# Fitting a nanobody to an ABM domain protein

A methionine sits in a loop near the N terminus of this target, an ABM domain-containing protein from the Terrabacteria group. Its flexible, oily side chain belongs to a site that also takes in helices and strands.

Target sequence: MPQEKMPQVSDKELMMSNTLMIQPKYREEFLMELREILPQARRLEACISLEVGEVADQPGMFVLSERWRNGNEYLNEILQLPFYQRYLERSKPFYAVPRAVLVLTSI

Starting nanobody: QWQLVESGGGLVQAGGSLRLSCTASGFTVSDYSMGWYRQTAGNEREWVAFITNGGSTYYADSVKGRFTISRDNAKNTVYLQMNSLKPEDTAVYYCAALNFRILEYSWGQGTPVTVSS

Backbone model:
């Protein structure tokens, strides 16, 4: 097969999902990190919506539904914020597998 | 195995110029968002510039107008042209590739830049 390209991100609205599989022994530590970052991210003018749920009857599996007003802004400015970078670094050891990010097209 | 190797750092007088290079192996630079960060001792890594997979460029306010990020797809290399250098630009410069599918960065080893007065 030809090469697989990373999803294109533009100046339009970014709609994405992010599936997290957390190692059971770190579930409570992860929830502490998540509860710290969520209010900070939701307060940003750039954030249209940010919802997270744990999959019913599957402790440790989380799905985030995210909408950001400008995809390039998210990539180049929002992700670069110190609190966001700190969250990414501190949460990385908790995952059983790498995050799964999907960029979505609105229907 | 992904690797990023920075080069081009060194000692330069204030007002001078340097061009940093970041050569990638194991992946194609035009498929990813590529960027430059810098770090001084005891401080967090600071974002400097990005080039998206689509070719759009973005700069931190502290370097805007003085630094230019570009890429050469034939050489699988990203550049940072640094002009009008100031002592405040002294840092170890790191190249990074963002894998947006997993929100993870791959980092180079860094190349030191020292700007003397």

Every structure and binding effect described here was computed, and none was measured. Each variant was built on the incumbent, the best design so far. Residues are numbered sequentially along each chain, without an antibody numbering scheme.

## 1. Positions 52 and 99

The binder replacements Thr52 to Ile in CDR2 and Asn99 to Pro in CDR3 ranked worse than the start, which remained the incumbent. Neither design could be placed reliably on the target, so contacts offered no explanation.

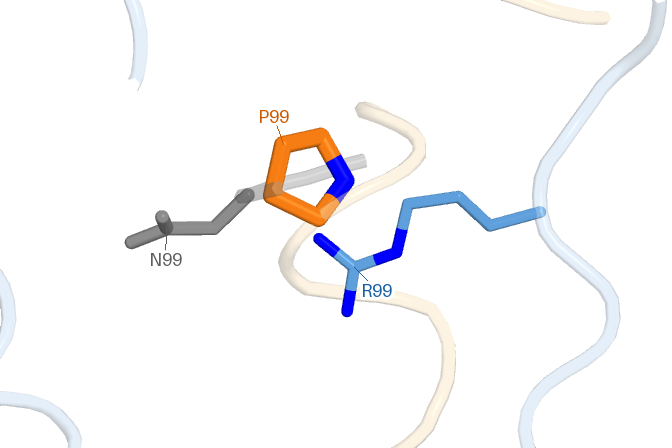
Asn99 to Pro near target Arg99, with the old binder laid onto the new pose, the old side chain gray, the new one orange and the target blue. In every panel, a dashed line is a polar contact in that particular model; the discussion ignores those that don't recur across predictions.

## 2. Positions 33 and 101

With Ser33 to Arg in CDR1 and Arg101 to Trp in CDR3, the nanobody was predicted to bind far more tightly and became the incumbent. A well-defined pose emerged. Arg33 lay against target Met6 and hydrogen-bonded to the backbone of target Leu75.

Trp101 met the target's Glu4, Pro7, Val101 and Val103, bonded to its Lys5 backbone, and paired backbone to backbone with its Val101. A broad ring plausibly suited this largely nonpolar patch, though neither replacement was tested alone.

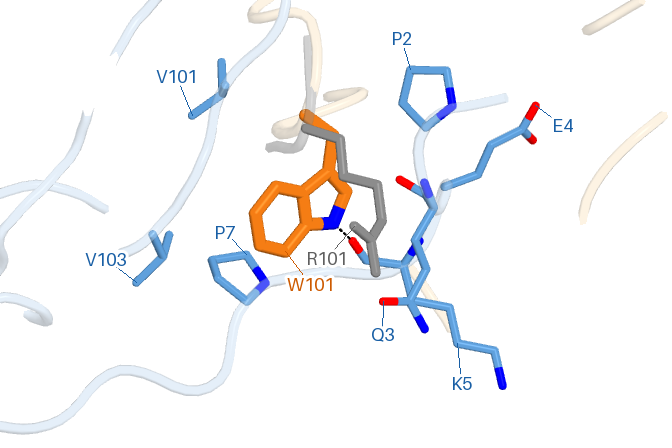
Arg101 to Trp among target Glu4, Lys5, Pro7, Val101 and Val103.

## 3. Positions 52 and 53

The calculation disfavored Thr52 to His with Asn53 to Tyr, both in CDR2. Position 52 stayed peripheral, and Tyr53 leaned on target Met6 as asparagine had. The cost may have arisen elsewhere: binder Trp47 lost target Gln80, and Trp101 lost target Val103.

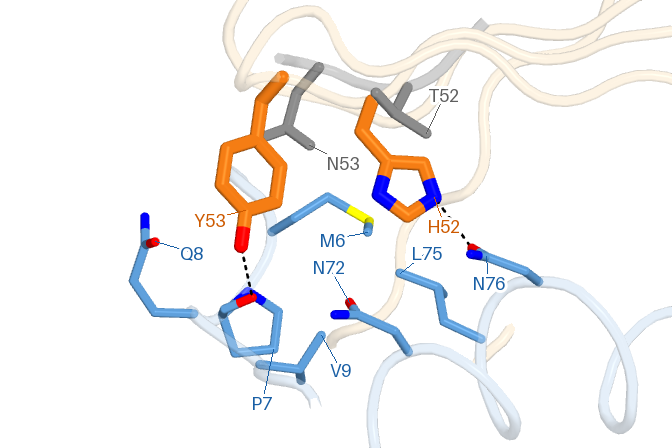
Asn53 to Tyr and Thr52 to His near target Met6, Asn72 and Asn76.

## 4. Positions 31, 101, 103 and 104

Asp31 to Lys, Trp101 to Gly, Leu103 to Phe and Glu104 to Asp were expected to make a much weaker binder. No dependable pose remained. Glycine removed the tryptophan ring, while the shorter aspartate may have fallen short of target Lys92, Glu104's salt-bridge partner. Phenylalanine also added bulk where leucine had fitted against target Leu79, Arg99 and Val101.

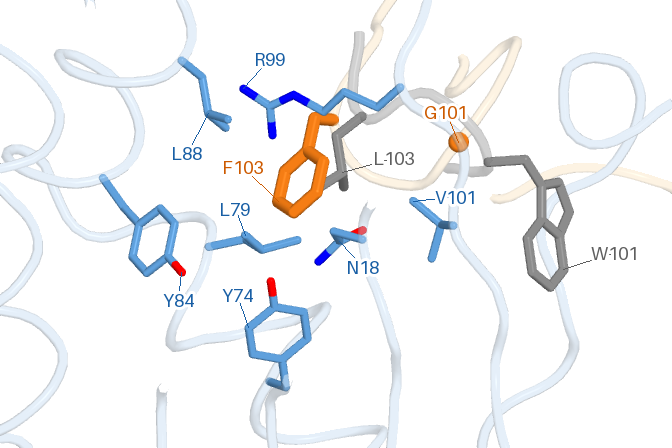
Leu103 to Phe and Trp101 to Gly with target Leu79, Arg99 and Val101.

## 5. Positions 100, 101 and 104

In CDR3, Phe100 to Leu, Trp101 to Gln and Glu104 to Ile were predicted to destabilize the complex greatly. Phe100 had nestled among hydrophobic target residues, including Met6, Pro7, Met16 and Leu75. Removing two rings and a salt bridge at once may explain why the pose became uncertain.

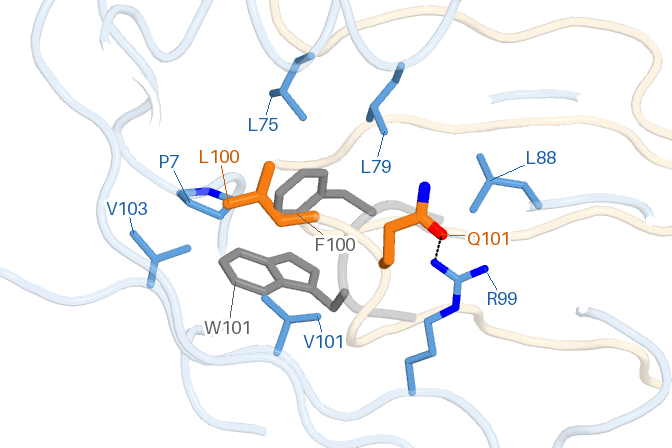
Trp101 to Gln and Phe100 to Leu near target Pro7, Leu75 and Val101.

## 6. Positions 58 and 105

Tyr58 to Val in CDR2 and Tyr105 to Met in CDR3 ranked far worse, leaving no trustworthy placement. The tyrosines had supplied packing and hydrogen bonds to target Asn76 and Gln85, respectively. Lacking hydroxyls, their successors probably suited these amides less well.

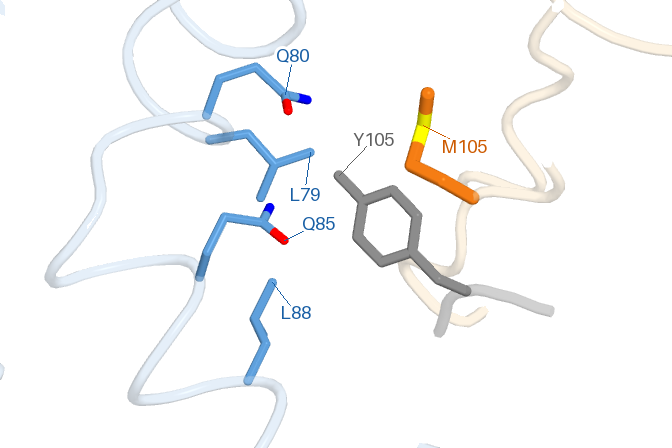
Tyr105 to Met beside target Leu79, Gln80 and Gln85.

## 7. Positions 50, 102, 104 and 105

A variant carrying Phe50 to Leu, Ile102 to Pro, Glu104 to Ile and Tyr105 to Leu was predicted to bind far more weakly. Its pose was unresolved. Phe50 had rested on target Asn76 and Gln80, and Ile102 on target Pro98 and Arg99. Proline may have distorted CDR3 just as positions 104 and 105 lost their polar groups.

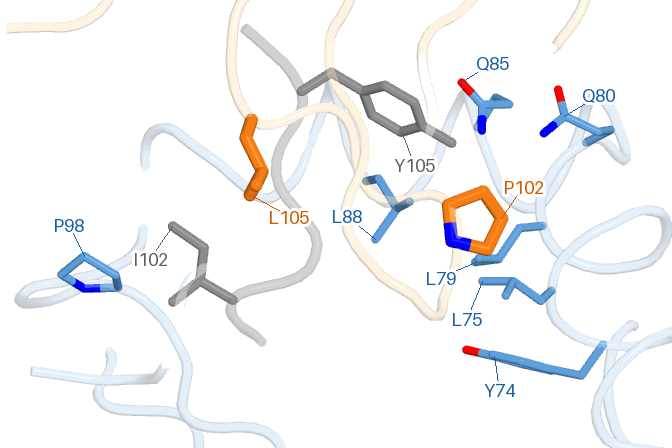
Ile102 to Pro and Tyr105 to Leu, overlaid on the earlier pose, near target Gln85 and Pro98.

## 8. Positions 32, 53, 101 and 105

Together, Tyr32 to Gln, Asn53 to Leu, Trp101 to Gln and Tyr105 to His were disfavored by the calculation. The binder shifted, and both glutamines only grazed the target where rings had gripped its N-terminal segment. Leu53 reached target Lys5 and His105 bonded to target Gln80, but these and other gains apparently did not compensate.

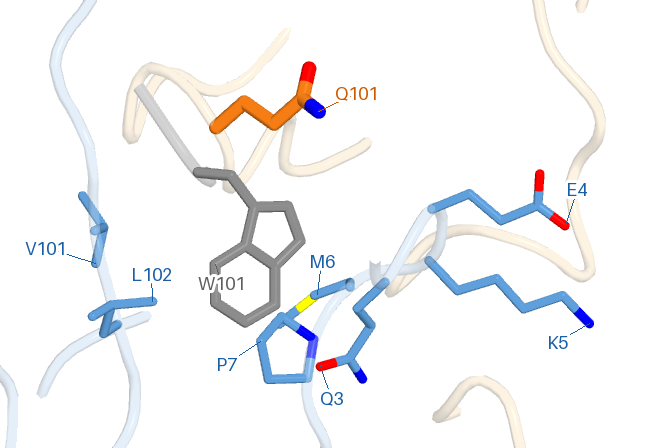
Trp101 to Gln alongside target Glu4, Pro7 and Val101.

## 9. Positions 58 and 98

Tyr58 to Leu and Leu98 to Val were expected to give a weaker binder. Position 58 traded its hydrogen bond to target Asn76 for packing against target Asn72, while position 98 in CDR3 stayed marginal. The pose moved, separating Tyr32 from target Glu4. Either loss could have contributed.

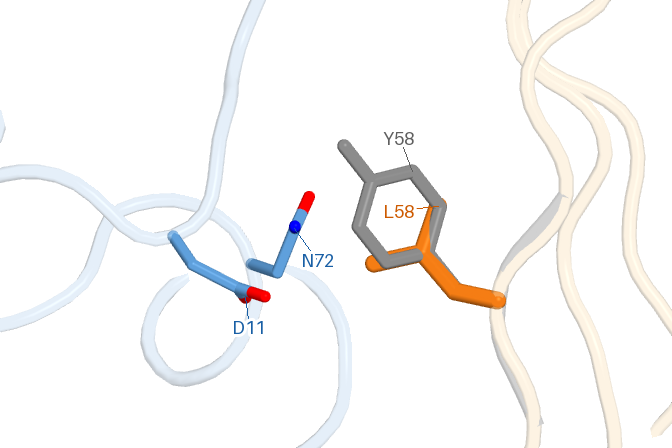
Tyr58 to Leu near target Asp11 and Asn72, with the old binder laid onto the new pose.

## 10. Positions 31, 33 and 101

Combining Asp31 to Lys, Arg33 to His and Trp101 to Ser ranked far worse, with no credible pose. Lysine put a positive charge where aspartate had touched target Lys5, histidine lacked arginine's reach, and serine offered less surface than tryptophan. Their effects could not be separated.

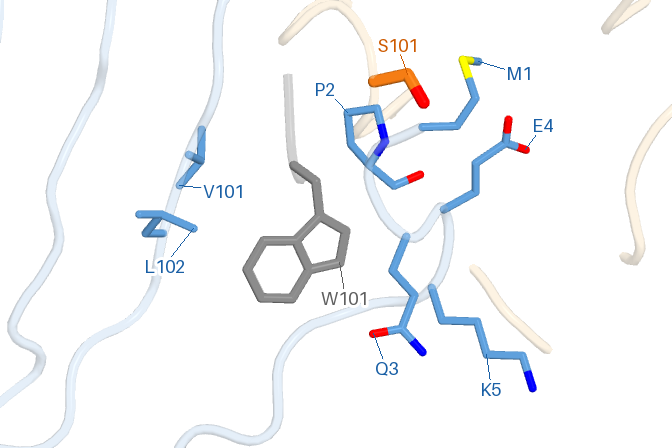
Trp101 to Ser, overlaid on the earlier pose, near target Glu4, Lys5 and Val101.

## 11. Positions 31, 58, 102 and 103

Asp31 to Gln, Tyr58 to Thr, Ile102 to Gln and Leu103 to Val were strongly disfavored by the calculation. The nanobody had no settled placement. Shorter side chains at 58 and 103, plus a polar one beside target Pro98, may have loosened several patches simultaneously.

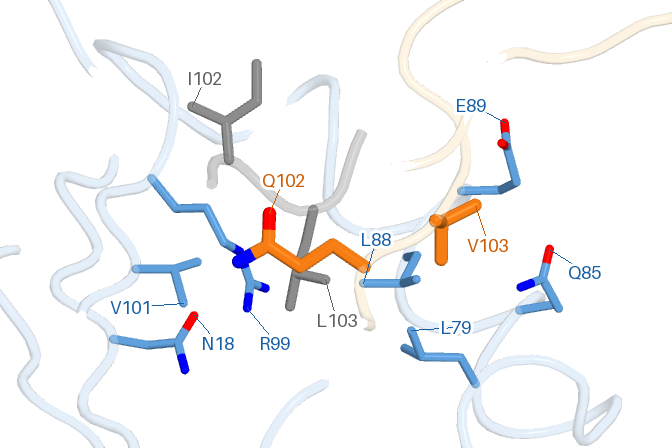
Leu103 to Val and Ile102 to Gln, overlaid on the earlier pose, near target Leu79, Arg99 and Val101.

## 12. Positions 33 and 105

Arg33 to Ser with Tyr105 to Phe was predicted to destabilize the complex severely. The replacements removed groups suited to bonding with the target's Leu75 backbone and Gln85, a possible reason that no reliable pose survived.

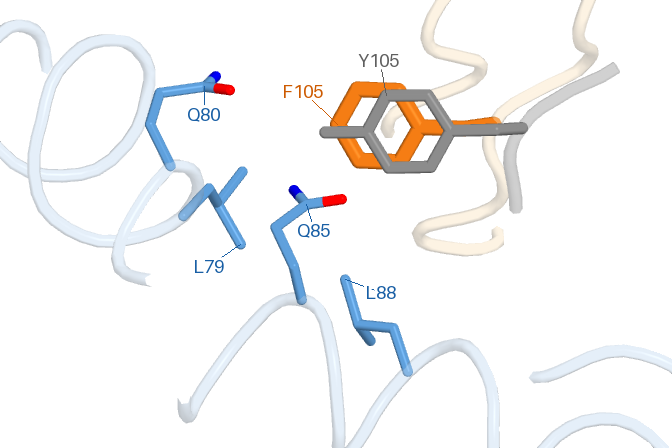
Tyr105 to Phe beside target Leu79, Gln80 and Gln85.

## 13. Positions 31, 32 and 100

Asp31 to Glu, Tyr32 to Val and Phe100 to Leu ranked better, and all three entered the incumbent. Glu31 and Val32 merely brushed target Met6, while Leu100 kept only target Met6, Pro7 and Leu75 as packing partners.

The benefit may have come from the accompanying shift in pose. Arg33 exchanged its bond to target Leu75 for bonds to the target's Val9 backbone and Asn72, and framework Tyr37 reached the backbone of target Asn76.

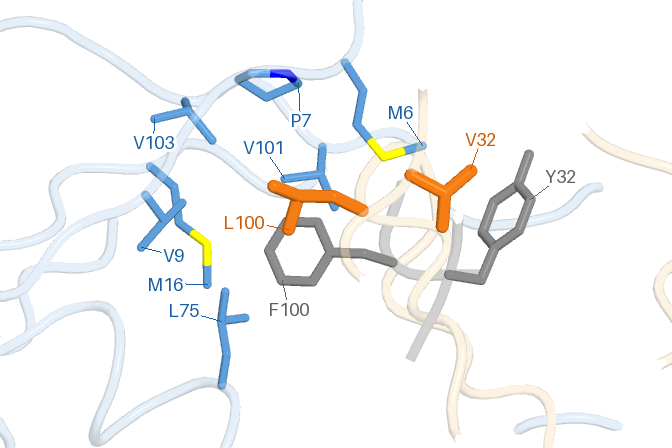
Phe100 to Leu and Tyr32 to Val with target Met6, Pro7 and Leu75.

## 14. Positions 33, 50 and 105

With Arg33 to Lys, Phe50 to Met and Tyr105 to Trp, the variant was expected to be a much weaker binder than the new incumbent. Lysine kept arginine's partners, but Met50 lost target Asn72. Trp105 gave up tyrosine's bond to the target Leu75 backbone, and Leu100 also lost that leucine. The larger ring may have fitted poorly against the helix.

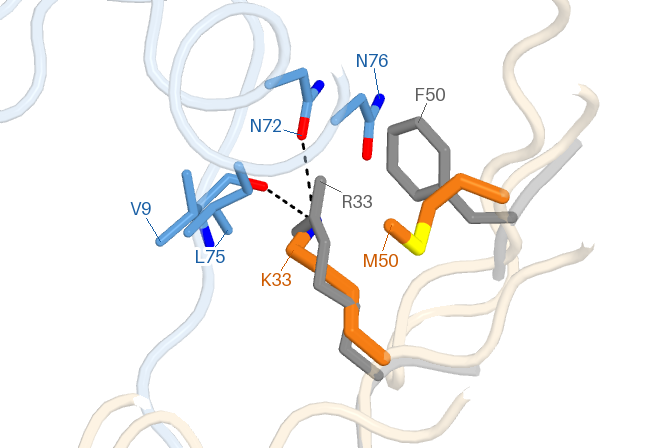
Arg33 to Lys and Phe50 to Met facing target Val9, Asn72, Leu75 and Asn76.

## 15. Positions 32, 33, 100 and 101

The reversions Val32 to Tyr, Arg33 to Ser, Leu100 to Phe and Trp101 to Arg ranked far worse. Ser33 lacked the bonds to target Val9 and Asn72, and framework bonds to the helix disappeared too. These losses perhaps outweighed Arg101's new salt bridge with target Glu4.

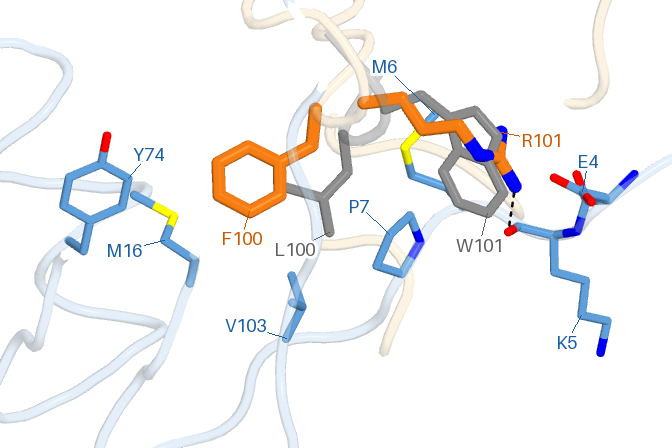
Trp101 to Arg and Leu100 to Phe among target Glu4, Met6, Met16 and Tyr74.

## 16. Positions 32, 50, 100 and 101

Val32 to Tyr, Phe50 to Val, Leu100 to Ile and Trp101 to Ser were predicted to stabilize the complex, making this variant the incumbent. Tyr32, Ser101 and the unchanged Asn99 gathered around target Met6. Ile100 held target Pro7 and Leu75, while Val50 only skimmed target Asn76.

Serine surrendered most of tryptophan's packing but kept the backbone bond to target Val101, suggesting that the ring was dispensable in this setting.

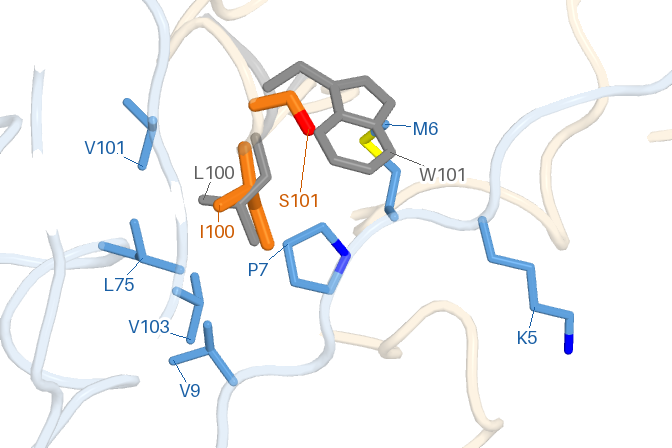
Trp101 to Ser and Leu100 to Ile near target Met6, Pro7, Leu75 and Val101.

## 17. Positions 31 and 100

After Glu31 to Asp and Ile100 to Phe, the nanobody was predicted to bind far more weakly. Position 31 stayed at the fringe, while phenylalanine added target Met6, Met16, Val101 and Val103 as partners. The contacts did not explain the decline, though the ring may have crowded the interface.

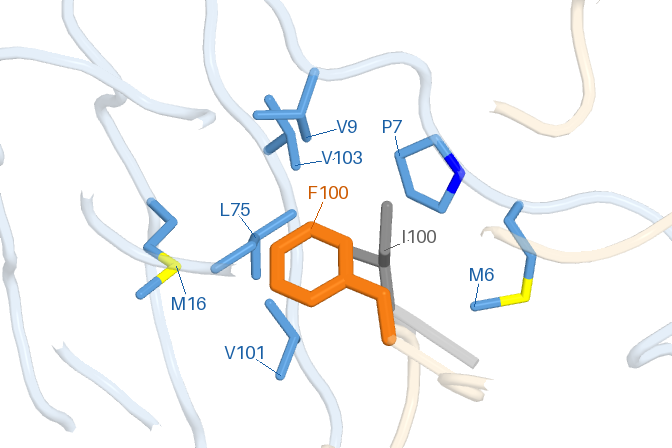
Ile100 to Phe among target Met6, Pro7, Met16, Leu75 and Val103.

## What this target wants

Variant 16 was the best overall, ranking far better than the start with a confidently modelled interface. Its net replacements were Asp31 to Glu, Ser33 to Arg, Phe50 to Val, Phe100 to Ile and Arg101 to Ser.

Final sequence: QWQLVESGGGLVQAGGSLRLSCTASGFTVSEYRMGWYRQTAGNEREWVAVITNGGSTYYADSVKGRFTISRDNAKNTVYLQMNSLKPEDTAVYYCAALNISILEYSWGQGTPVTVSS

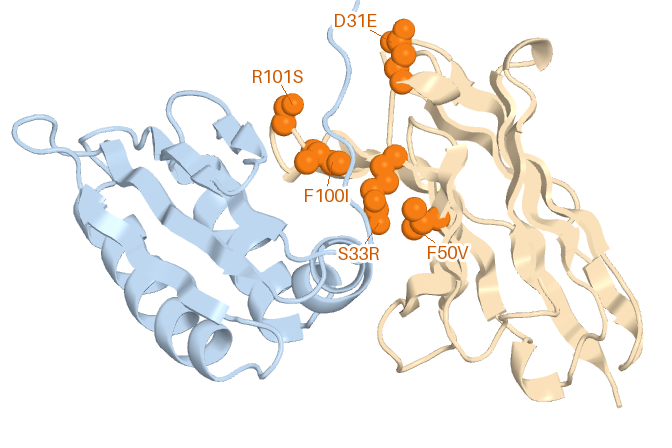
The final complex, with the target pale blue, the binder pale orange and side chains that differ from the start as orange spheres.

Because replacements always came in groups, the preferences at single positions are inferences. The predictions favored a long hydrogen-bond donor at binder position 33, where arginine linked the target's Val9 backbone with its helical Asn72 and Asn76. In the later pose they favored an aliphatic residue at 100 against target Pro7 and Leu75, alongside glutamate at 31. Position 101 could then be small while its backbone paired with target Val101 and its neighbors surrounded target Met6.

Around that center, the calculation preferred tyrosines at 58 and 105, nonpolar side chains at 102 and 103, and Glu104 opposite target Lys92. Every variant that replaced any of these, or Arg33, ranked worse. The predictions also argued against restoring phenylalanine at 100 in the later pose, however many more target residues it touched.